# Reshaping a nanobody against a RidA family protein

The target is a RidA family protein from unclassified Chloroflexota, possibly one domain of it.

Target sequence: MERTVVSPAGAPPLAHFSPGIRYGSFLFVAGQTAHEATTFEAQTRAVLDKLGTILRAGGSDYAHVLRCGVYLADIRNFQRMNEIHAVYFRDQPPARTTIECKLARADVLVEIDCVAAVP

Starting nanobody: QVQLVESGGGLVQPGGSLRLSCAASGFTVSDYFMGWYRQAPGKQRELVARFMPNGYINYADSVKGRFTISGDNAKNTVYLQMNSLKPEDTAVYYCNAIGVPTDPDEEIKDYWGQGTQVTVSS

Predicted structure:
């Protein structure tokens, strides 16, 4: 079984990493950020929407996400992240790791990656 | 005042169809993740279909291919078209609206209707 690069429609093939990699029944989605949004809530929503776009491009969806990694600039946002995250994953919550860390840009408040099954 | 009012339930024979409606007031349906859940007697409430703003729709595996969620923004209403109904679909069906805040002072909004009964029996 061969690995396949998954990209959102219209995205140029540029990069130091792939947006997604499909291997067999698994899809690995790169960490998403949304520094263009100004609030934690807006970034978190935009990040989860971007994950969905890549999931769909890879033949998956939110219901088939198995694991999320959540990376917060400020751990005080943990409960707020939980509330927003749960809206997307209410019915089939994935396994999850949540940590505080410095992110690759100072204006990034949250980054989320995931691993999903491809039905 | 926020309100979700379901209608369109009833008694139907196996293989039949029903269309449920959820009329919303006090908010705009396109600003929310709208969805349908159901609860059979003695069971937990379960997802049927959730409509997402970006066009993604999450269907329960048990209803895929038979049920379709749709909306009419002009009427501020979402629908559940239920085809090929089975006795296992018998439940109270609930409309749900959940909003995701974009600002720190906004609350999570999670609204439920009163439910409409669907009964599938021969």
């Amino acid at each position: 079984m061969e690995r396949t690069v998954v990209s959102p429609a219209g995205a140029p093939p540029l990069a130091h990493f792939s947006p997604g990699i499909r291997y067999g029944s698994f899809l690995f989605v790169a960490g998403q950020t949304a520094h263009e949004a100004t609030t934690f809530e807006a970034q978190t929503r935009a990040v989860l929407d971007k994950l969905g776009t890549i999931l769909r491009a890879g033949g998956s969806d939110y219901a088939h996400v198995l694991r999320c990694g959540v990376y917060l600039a400020d751990i005080r946002n943990f409960q707020r992240m939980n509330e927003i995250h749960a809206v997307y994953f209410r019915d089939q919550p994935p396994a999850r790791t949540t940590i505080e860390c410095k992110l690759a840009r100072a204006d990034v408040l949250v980054e989320i990656d995931c691993v999903a099954a491809v039905p | 005042q926020v309100q979700l009012v379901e209608s369109g339930g009833g008694l139907v024979q196996p293989g039949g169809s029903l269309r449920l409606s959820c009329a919303a007031s006090g908010f705009t349906v396109s600003d929310y993740f709208m969805g349908w859940y159901r609860q059979a007697p003695g069971k937990q409430r379960e997802l049927v279909a959730r409509f997402m703003p970006n066009g993604y729709i999450n269907y329960a595996d048990s209803v895929k291919g038979r049920f379709t969620i749709s909306g009419d923004n002009a009427k501020n209403t979402v629908y559940l078209q239920m085809n090929s109904l089975k006795p296992e679909d018998t439940a109270v069906y609930y409309c749900n609206a959940i909003g995701v805040p974009t600002d720190p002072d906004e609350e999570i909004k999670d609204y439920w209707g009163q439910g409409t009964q669907v009964t599938v029996s021969s």

Numbering runs sequentially along each chain, without an antibody scheme. Every structure here is modelled, and each replacement's effect is inferred from the predicted interface rather than measured.

The nanobody starts with CDR3 lying across the target's helices, its Ile98 and Val100 against target Val87 and its backbone hydrogen-bonded to target Thr39 and Arg80. In CDR2, Met52 and Tyr56 rest on target Tyr62, while framework Tyr37 and Leu47 meet target Asp91. Each candidate alters the nanobody and is compared with the current lead, the best design so far.

## CDR1, CDR2 and the base of CDR3

Problem: What does p.Met34Phe do in CDR1?

Solution: Predicted binding is essentially unchanged, and the starting design remains the current lead. Neither side chain makes lasting contact with the target, which probably explains the indifference.

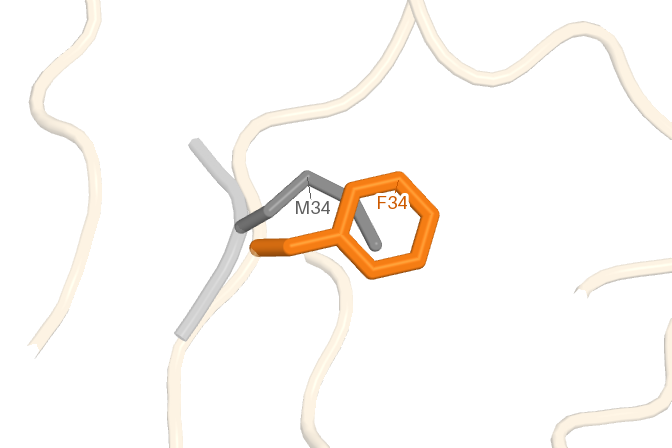
p.Met34Phe has no target residue near enough to draw; close-ups show old side chains in gray, new ones in orange and target residues in blue. The close-ups each come from a single predicted structure, whose polar contacts are dashed; the text goes by what most predictions agree on, which may be fewer bonds.

Problem: How does the CDR2 pair p.Met52Tyr/p.Tyr56Asn fare?

Solution: Computed binding goes up, making this the current lead. Tyr52 keeps methionine's contacts with target Tyr62 and Tyr88 and adds a hydrogen bond to the Tyr88 backbone. Asn56 stays against target Tyr62, trading contact with target Arg56 for a backbone bond to target Gly52. This candidate alone cannot apportion the credit.

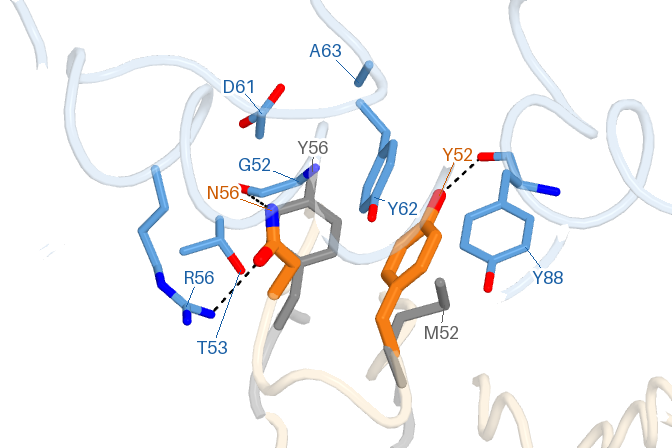
p.Met52Tyr/p.Tyr56Asn beside target Gly52, Arg56, Tyr62 and Tyr88.

Problem: What happens with p.Ile98Arg in CDR3?

Solution: Predicted binding is far weaker, and no reliable placement emerges. Ile98 sits against target Val87 and Arg90. Arginine would plausibly put positive charge beside both a greasy side chain and a like charge.

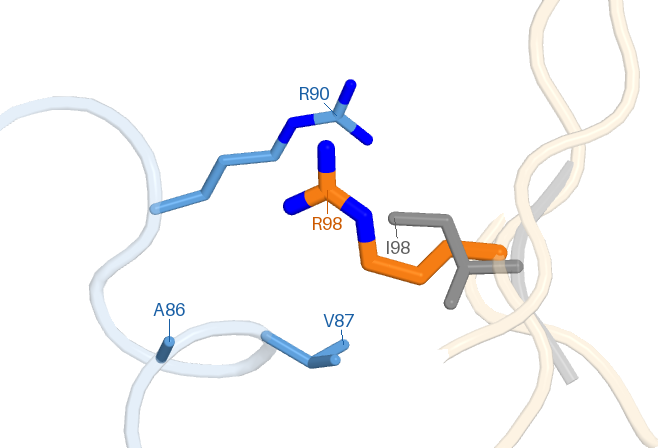
p.Ile98Arg, overlaid on the earlier pose, near target Val87 and Arg90.

Problem: What about p.Asn56Tyr, which restores the original CDR2 residue?

Solution: It is a better predicted binder and becomes the current lead. Tyr56 gives up asparagine's bond to target Gly52, but lies against target Asp61 and Tyr62 and hydrogen-bonds to Asp61. Only Tyr52 now differs from the start, so that replacement is an improvement on its own.

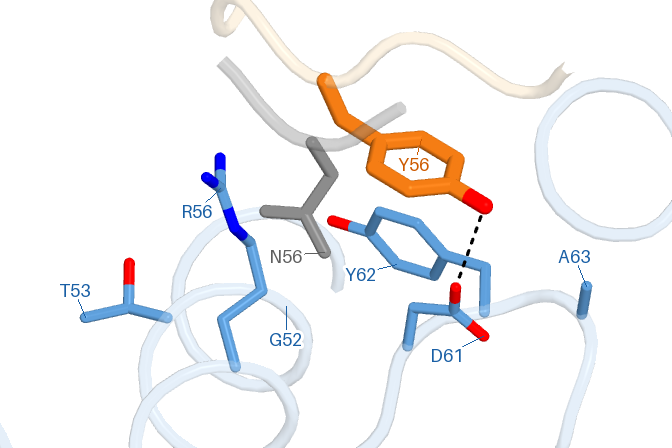
p.Asn56Tyr among target Gly52, Asp61 and Tyr62.

Problem: How does position 52 respond to p.Tyr52Leu?

Solution: Computed binding goes down sharply. Leucine still touches target Tyr62 but loses both the packing and the backbone bond with target Tyr88, as does the nanobody's Phe33 its contact with that residue. Hydrophobicity alone seems insufficient without tyrosine's reach and hydroxyl.

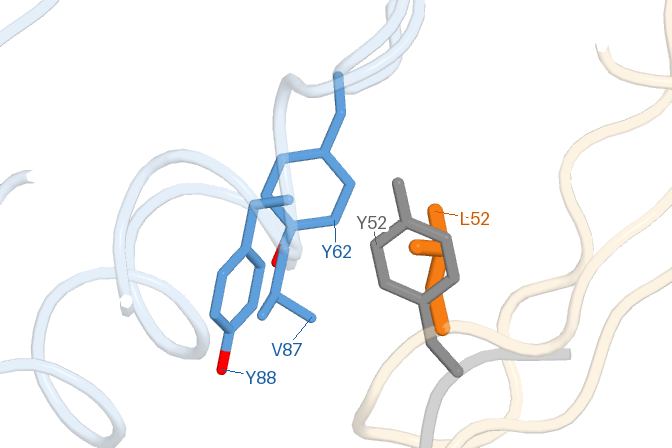
p.Tyr52Leu facing target Tyr62, Val87 and Tyr88.

## Along CDR3 and the aromatic patch

Problem: What follows from p.Thr102Ala, midway through CDR3?

Solution: The candidate is a much poorer predicted binder. Thr102 rests on target Ala42 and bonds through its backbone to target Thr39, whereas alanine only grazes target Glu41. The nanobody's Pro104 also leaves target Thr39, suggesting that threonine helps position this stretch of loop.

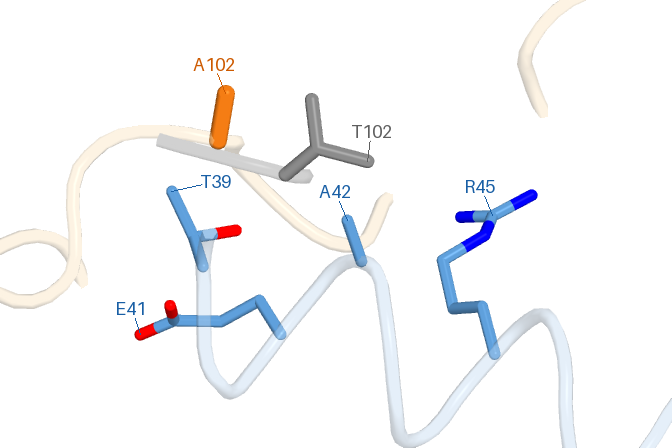
p.Thr102Ala near target Thr39, Glu41 and Ala42.

Problem: What does p.Phe33Ile/p.Thr102Val do across CDR1 and CDR3?

Solution: Predicted binding is much weaker, with the docking left uncertain. The pair removes the ring that lies on target Val87 and Tyr88, along with threonine's hydroxyl near target Thr39 and Ala42. Either loss could be responsible.

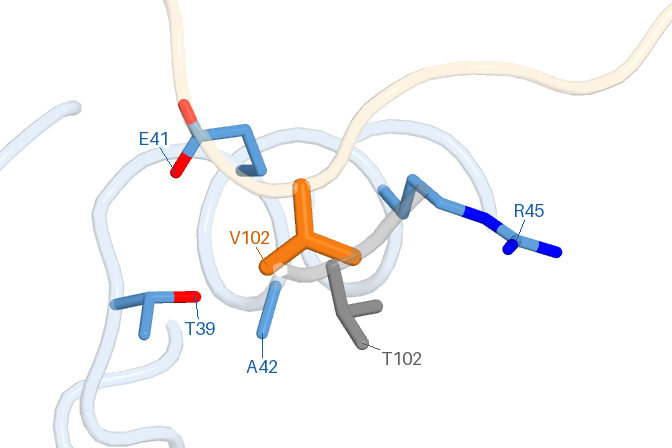
p.Thr102Val, overlaid on the earlier pose, beside target Thr39 and Ala42.

Problem: How does CDR3 take p.Ile98Tyr/p.Pro104Arg?

Solution: Computed binding goes down steeply, and no trustworthy arrangement appears. Tyrosine may crowd isoleucine's spot by target Val87 and Arg90, while arginine replaces a rigid proline resting on target Thr39 and Glu41. Their effects cannot be separated.

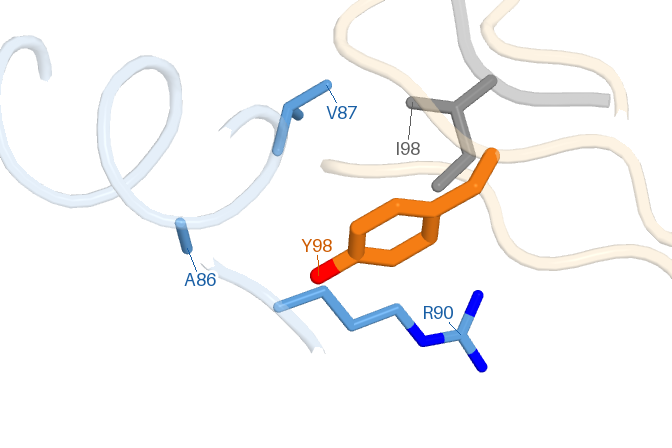
p.Ile98Tyr beside target Ala86, Val87 and Arg90.

Problem: What comes of the smaller, polar pair p.Tyr52Asn/p.Ile98Thr?

Solution: This is a poorer predicted binder. Asn52 merely brushes target Tyr62 and Tyr88, without tyrosine's backbone bond. Thr98 keeps isoleucine's contact with target Val87 and hydrogen-bonds to target Arg90 instead of packing there. Lost aromatic contact is a plausible cause, though neither replacement is isolated.

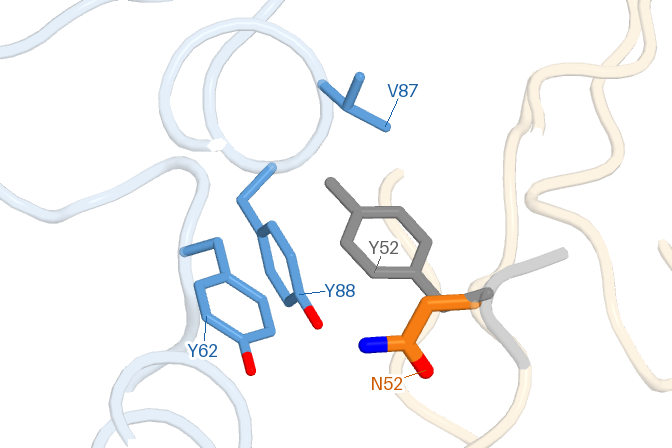
p.Tyr52Asn facing target Tyr62, Val87 and Tyr88.

Problem: What is the effect of p.Ile98Pro?

Solution: Predicted binding is far weaker, and the nanobody cannot be placed with confidence. Proline lacks a backbone NH and restricts the chain, so it may distort the base of CDR3 while forfeiting isoleucine's fit against target Val87 and Arg90.

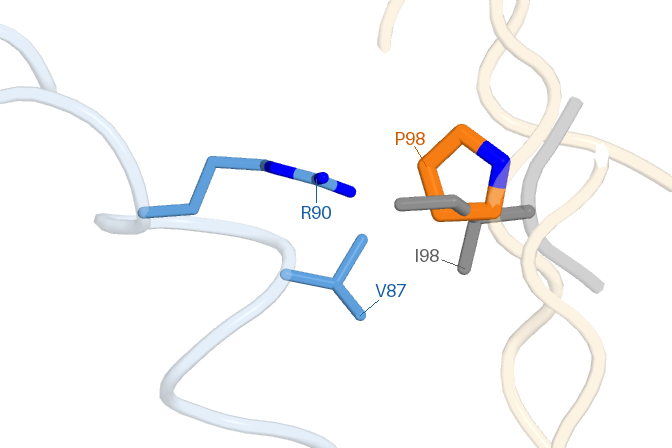
p.Ile98Pro next to target Val87 and Arg90.

## The flanks of CDR2

Problem: What does p.Arg50Ser do at the beginning of CDR2?

Solution: Computed binding goes up, and this becomes the current lead. Arg50 bonds to the backbone of target Val87 but also presses against the like charge of target Arg90. Serine makes no persistent contact, and framework Tyr37 gains a hydrogen bond to that arginine. Relieving repulsion probably outweighs the lost bond.

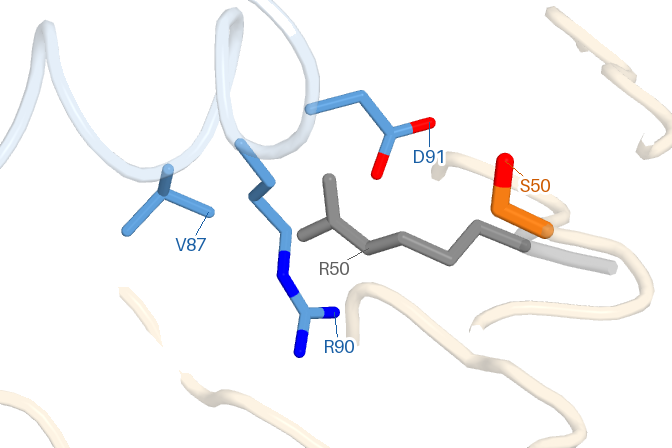
p.Arg50Ser near target Val87, Arg90 and Asp91.

Problem: How does p.Tyr56Ile fare, farther along CDR2?

Solution: Predicted binding is weaker. Isoleucine touches target Gly52 and Tyr62 but loses tyrosine's packing and hydrogen bond with target Asp61. Asparagine also misses Asp61, so reaching it appears to be tyrosine's advantage.

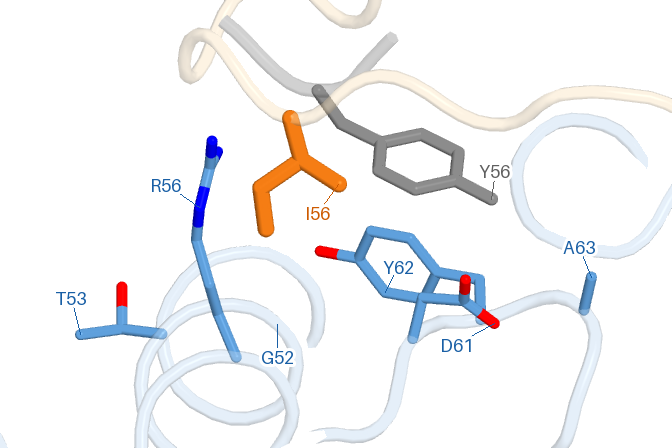
p.Tyr56Ile among target Gly52, Asp61 and Tyr62.

## Loop residues facing the target's helices

Problem: What happens to CDR3 with p.Pro101Ala?

Solution: The result is a far poorer predicted binder. Proline only skims target Glu41, Arg45 and Arg80, and alanine similarly skims Glu41, Arg80 and Ile84, so direct contacts explain little. Elsewhere, the nanobody's Tyr37 and Pro104 lose contacts, although its Asp110 gains a salt bridge to target Arg90. Proline may be holding the loop's shape.

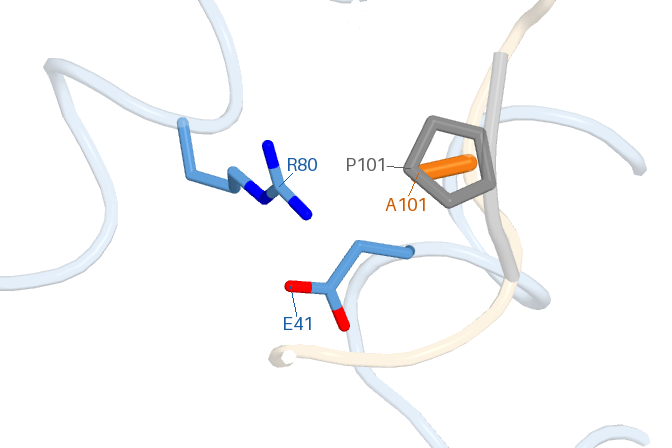
p.Pro101Ala near target Glu41 and Arg80.

Problem: What about p.Val100Asp, one residue earlier?

Solution: Computed binding goes down heavily, with no dependable binding geometry. Val100 nestles against target Arg45, Ile84 and Val87 and bonds to Arg45 through its backbone. Despite that nearby positive charge, burying a carboxylate against hydrophobic side chains is likely costly.

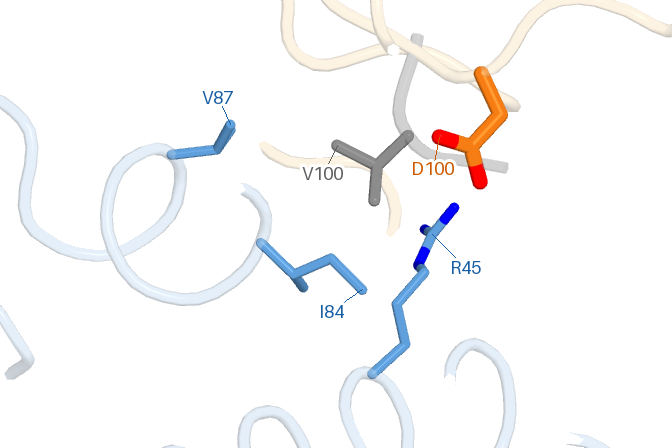
p.Val100Asp, overlaid on the earlier pose, against target Arg45, Ile84 and Val87.

Problem: How does CDR2 respond to p.Pro53Val?

Solution: Predicted binding is much weaker, and the complex is no longer convincingly modelled. Pro53 hardly reaches target Arg45, so its contacts do not explain this. It may shape the turn that presents the nanobody's Tyr52 and Asn54.

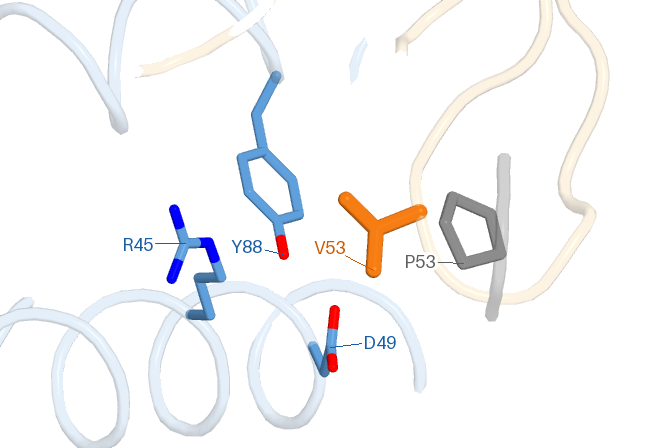
p.Pro53Val near target Arg45, Asp49 and Tyr88.

Problem: What does p.Pro104Asn do in CDR3?

Solution: It makes a much poorer predicted binder. Proline lies on target Thr39 and Glu41, while asparagine just brushes Thr39. The nanobody also loses Thr102's contact with target Ala42, Asp103's backbone bond to target Arg80 and Tyr56's bond to target Asp61. A looser loop may unsettle the wider interface.

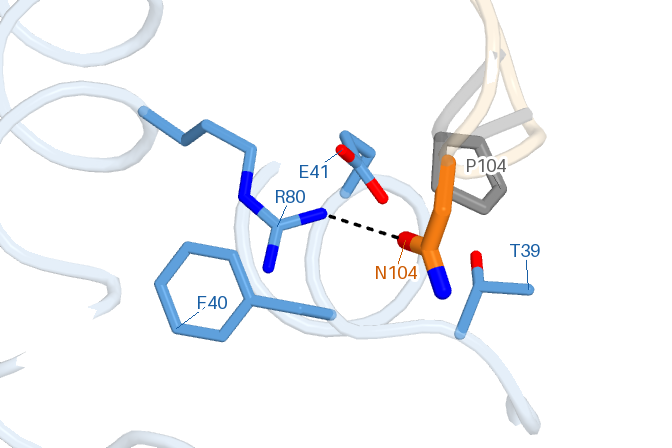
p.Pro104Asn beside target Thr39, Glu41 and Arg80.

## The whole interface

The best design carries p.Arg50Ser/p.Met52Tyr. It is a far better predicted binder than the start, with a confidently modelled interface.

Final nanobody: QVQLVESGGGLVQPGGSLRLSCAASGFTVSDYFMGWYRQAPGKQRELVASFYPNGYINYADSVKGRFTISGDNAKNTVYLQMNSLKPEDTAVYYCNAIGVPTDPDEEIKDYWGQGTQVTVSS

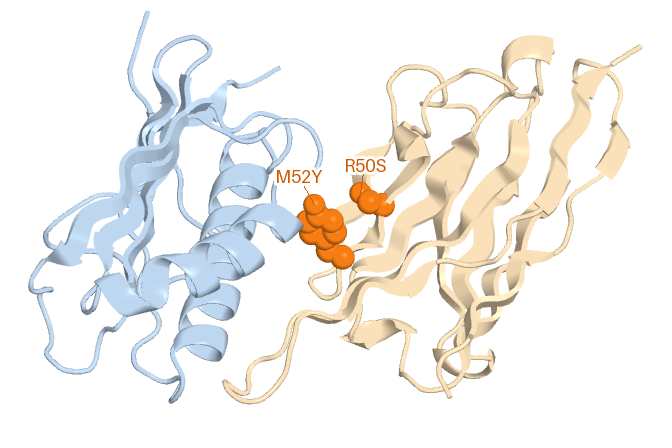
The final complex, with the target pale blue, the nanobody pale orange and side chains differing from the start as orange spheres.

The predictions favor tyrosines at nanobody positions 52 and 56, combining packing around target Tyr62 with hydrogen bonds to the target's Tyr88 backbone and Asp61. They favor compact hydrophobic side chains, Ile98 and Val100, over target Val87, where Phe33 also sits. Near target Arg90, they prefer a small, neutral residue at position 50, with Tyr37 and Asn96 supplying hydrogen bonds.

They also favor keeping Thr102 and the prolines at 53, 101 and 104, probably for loop shape, including the CDR3 backbone that meets target Thr39 and Arg80. The things to avoid are positive charge beside target Arg90, charge on the hydrophobic patch, proline at 98, and trimming either CDR2 tyrosine. Even a residue that scarcely touches this target can matter greatly to predicted binding.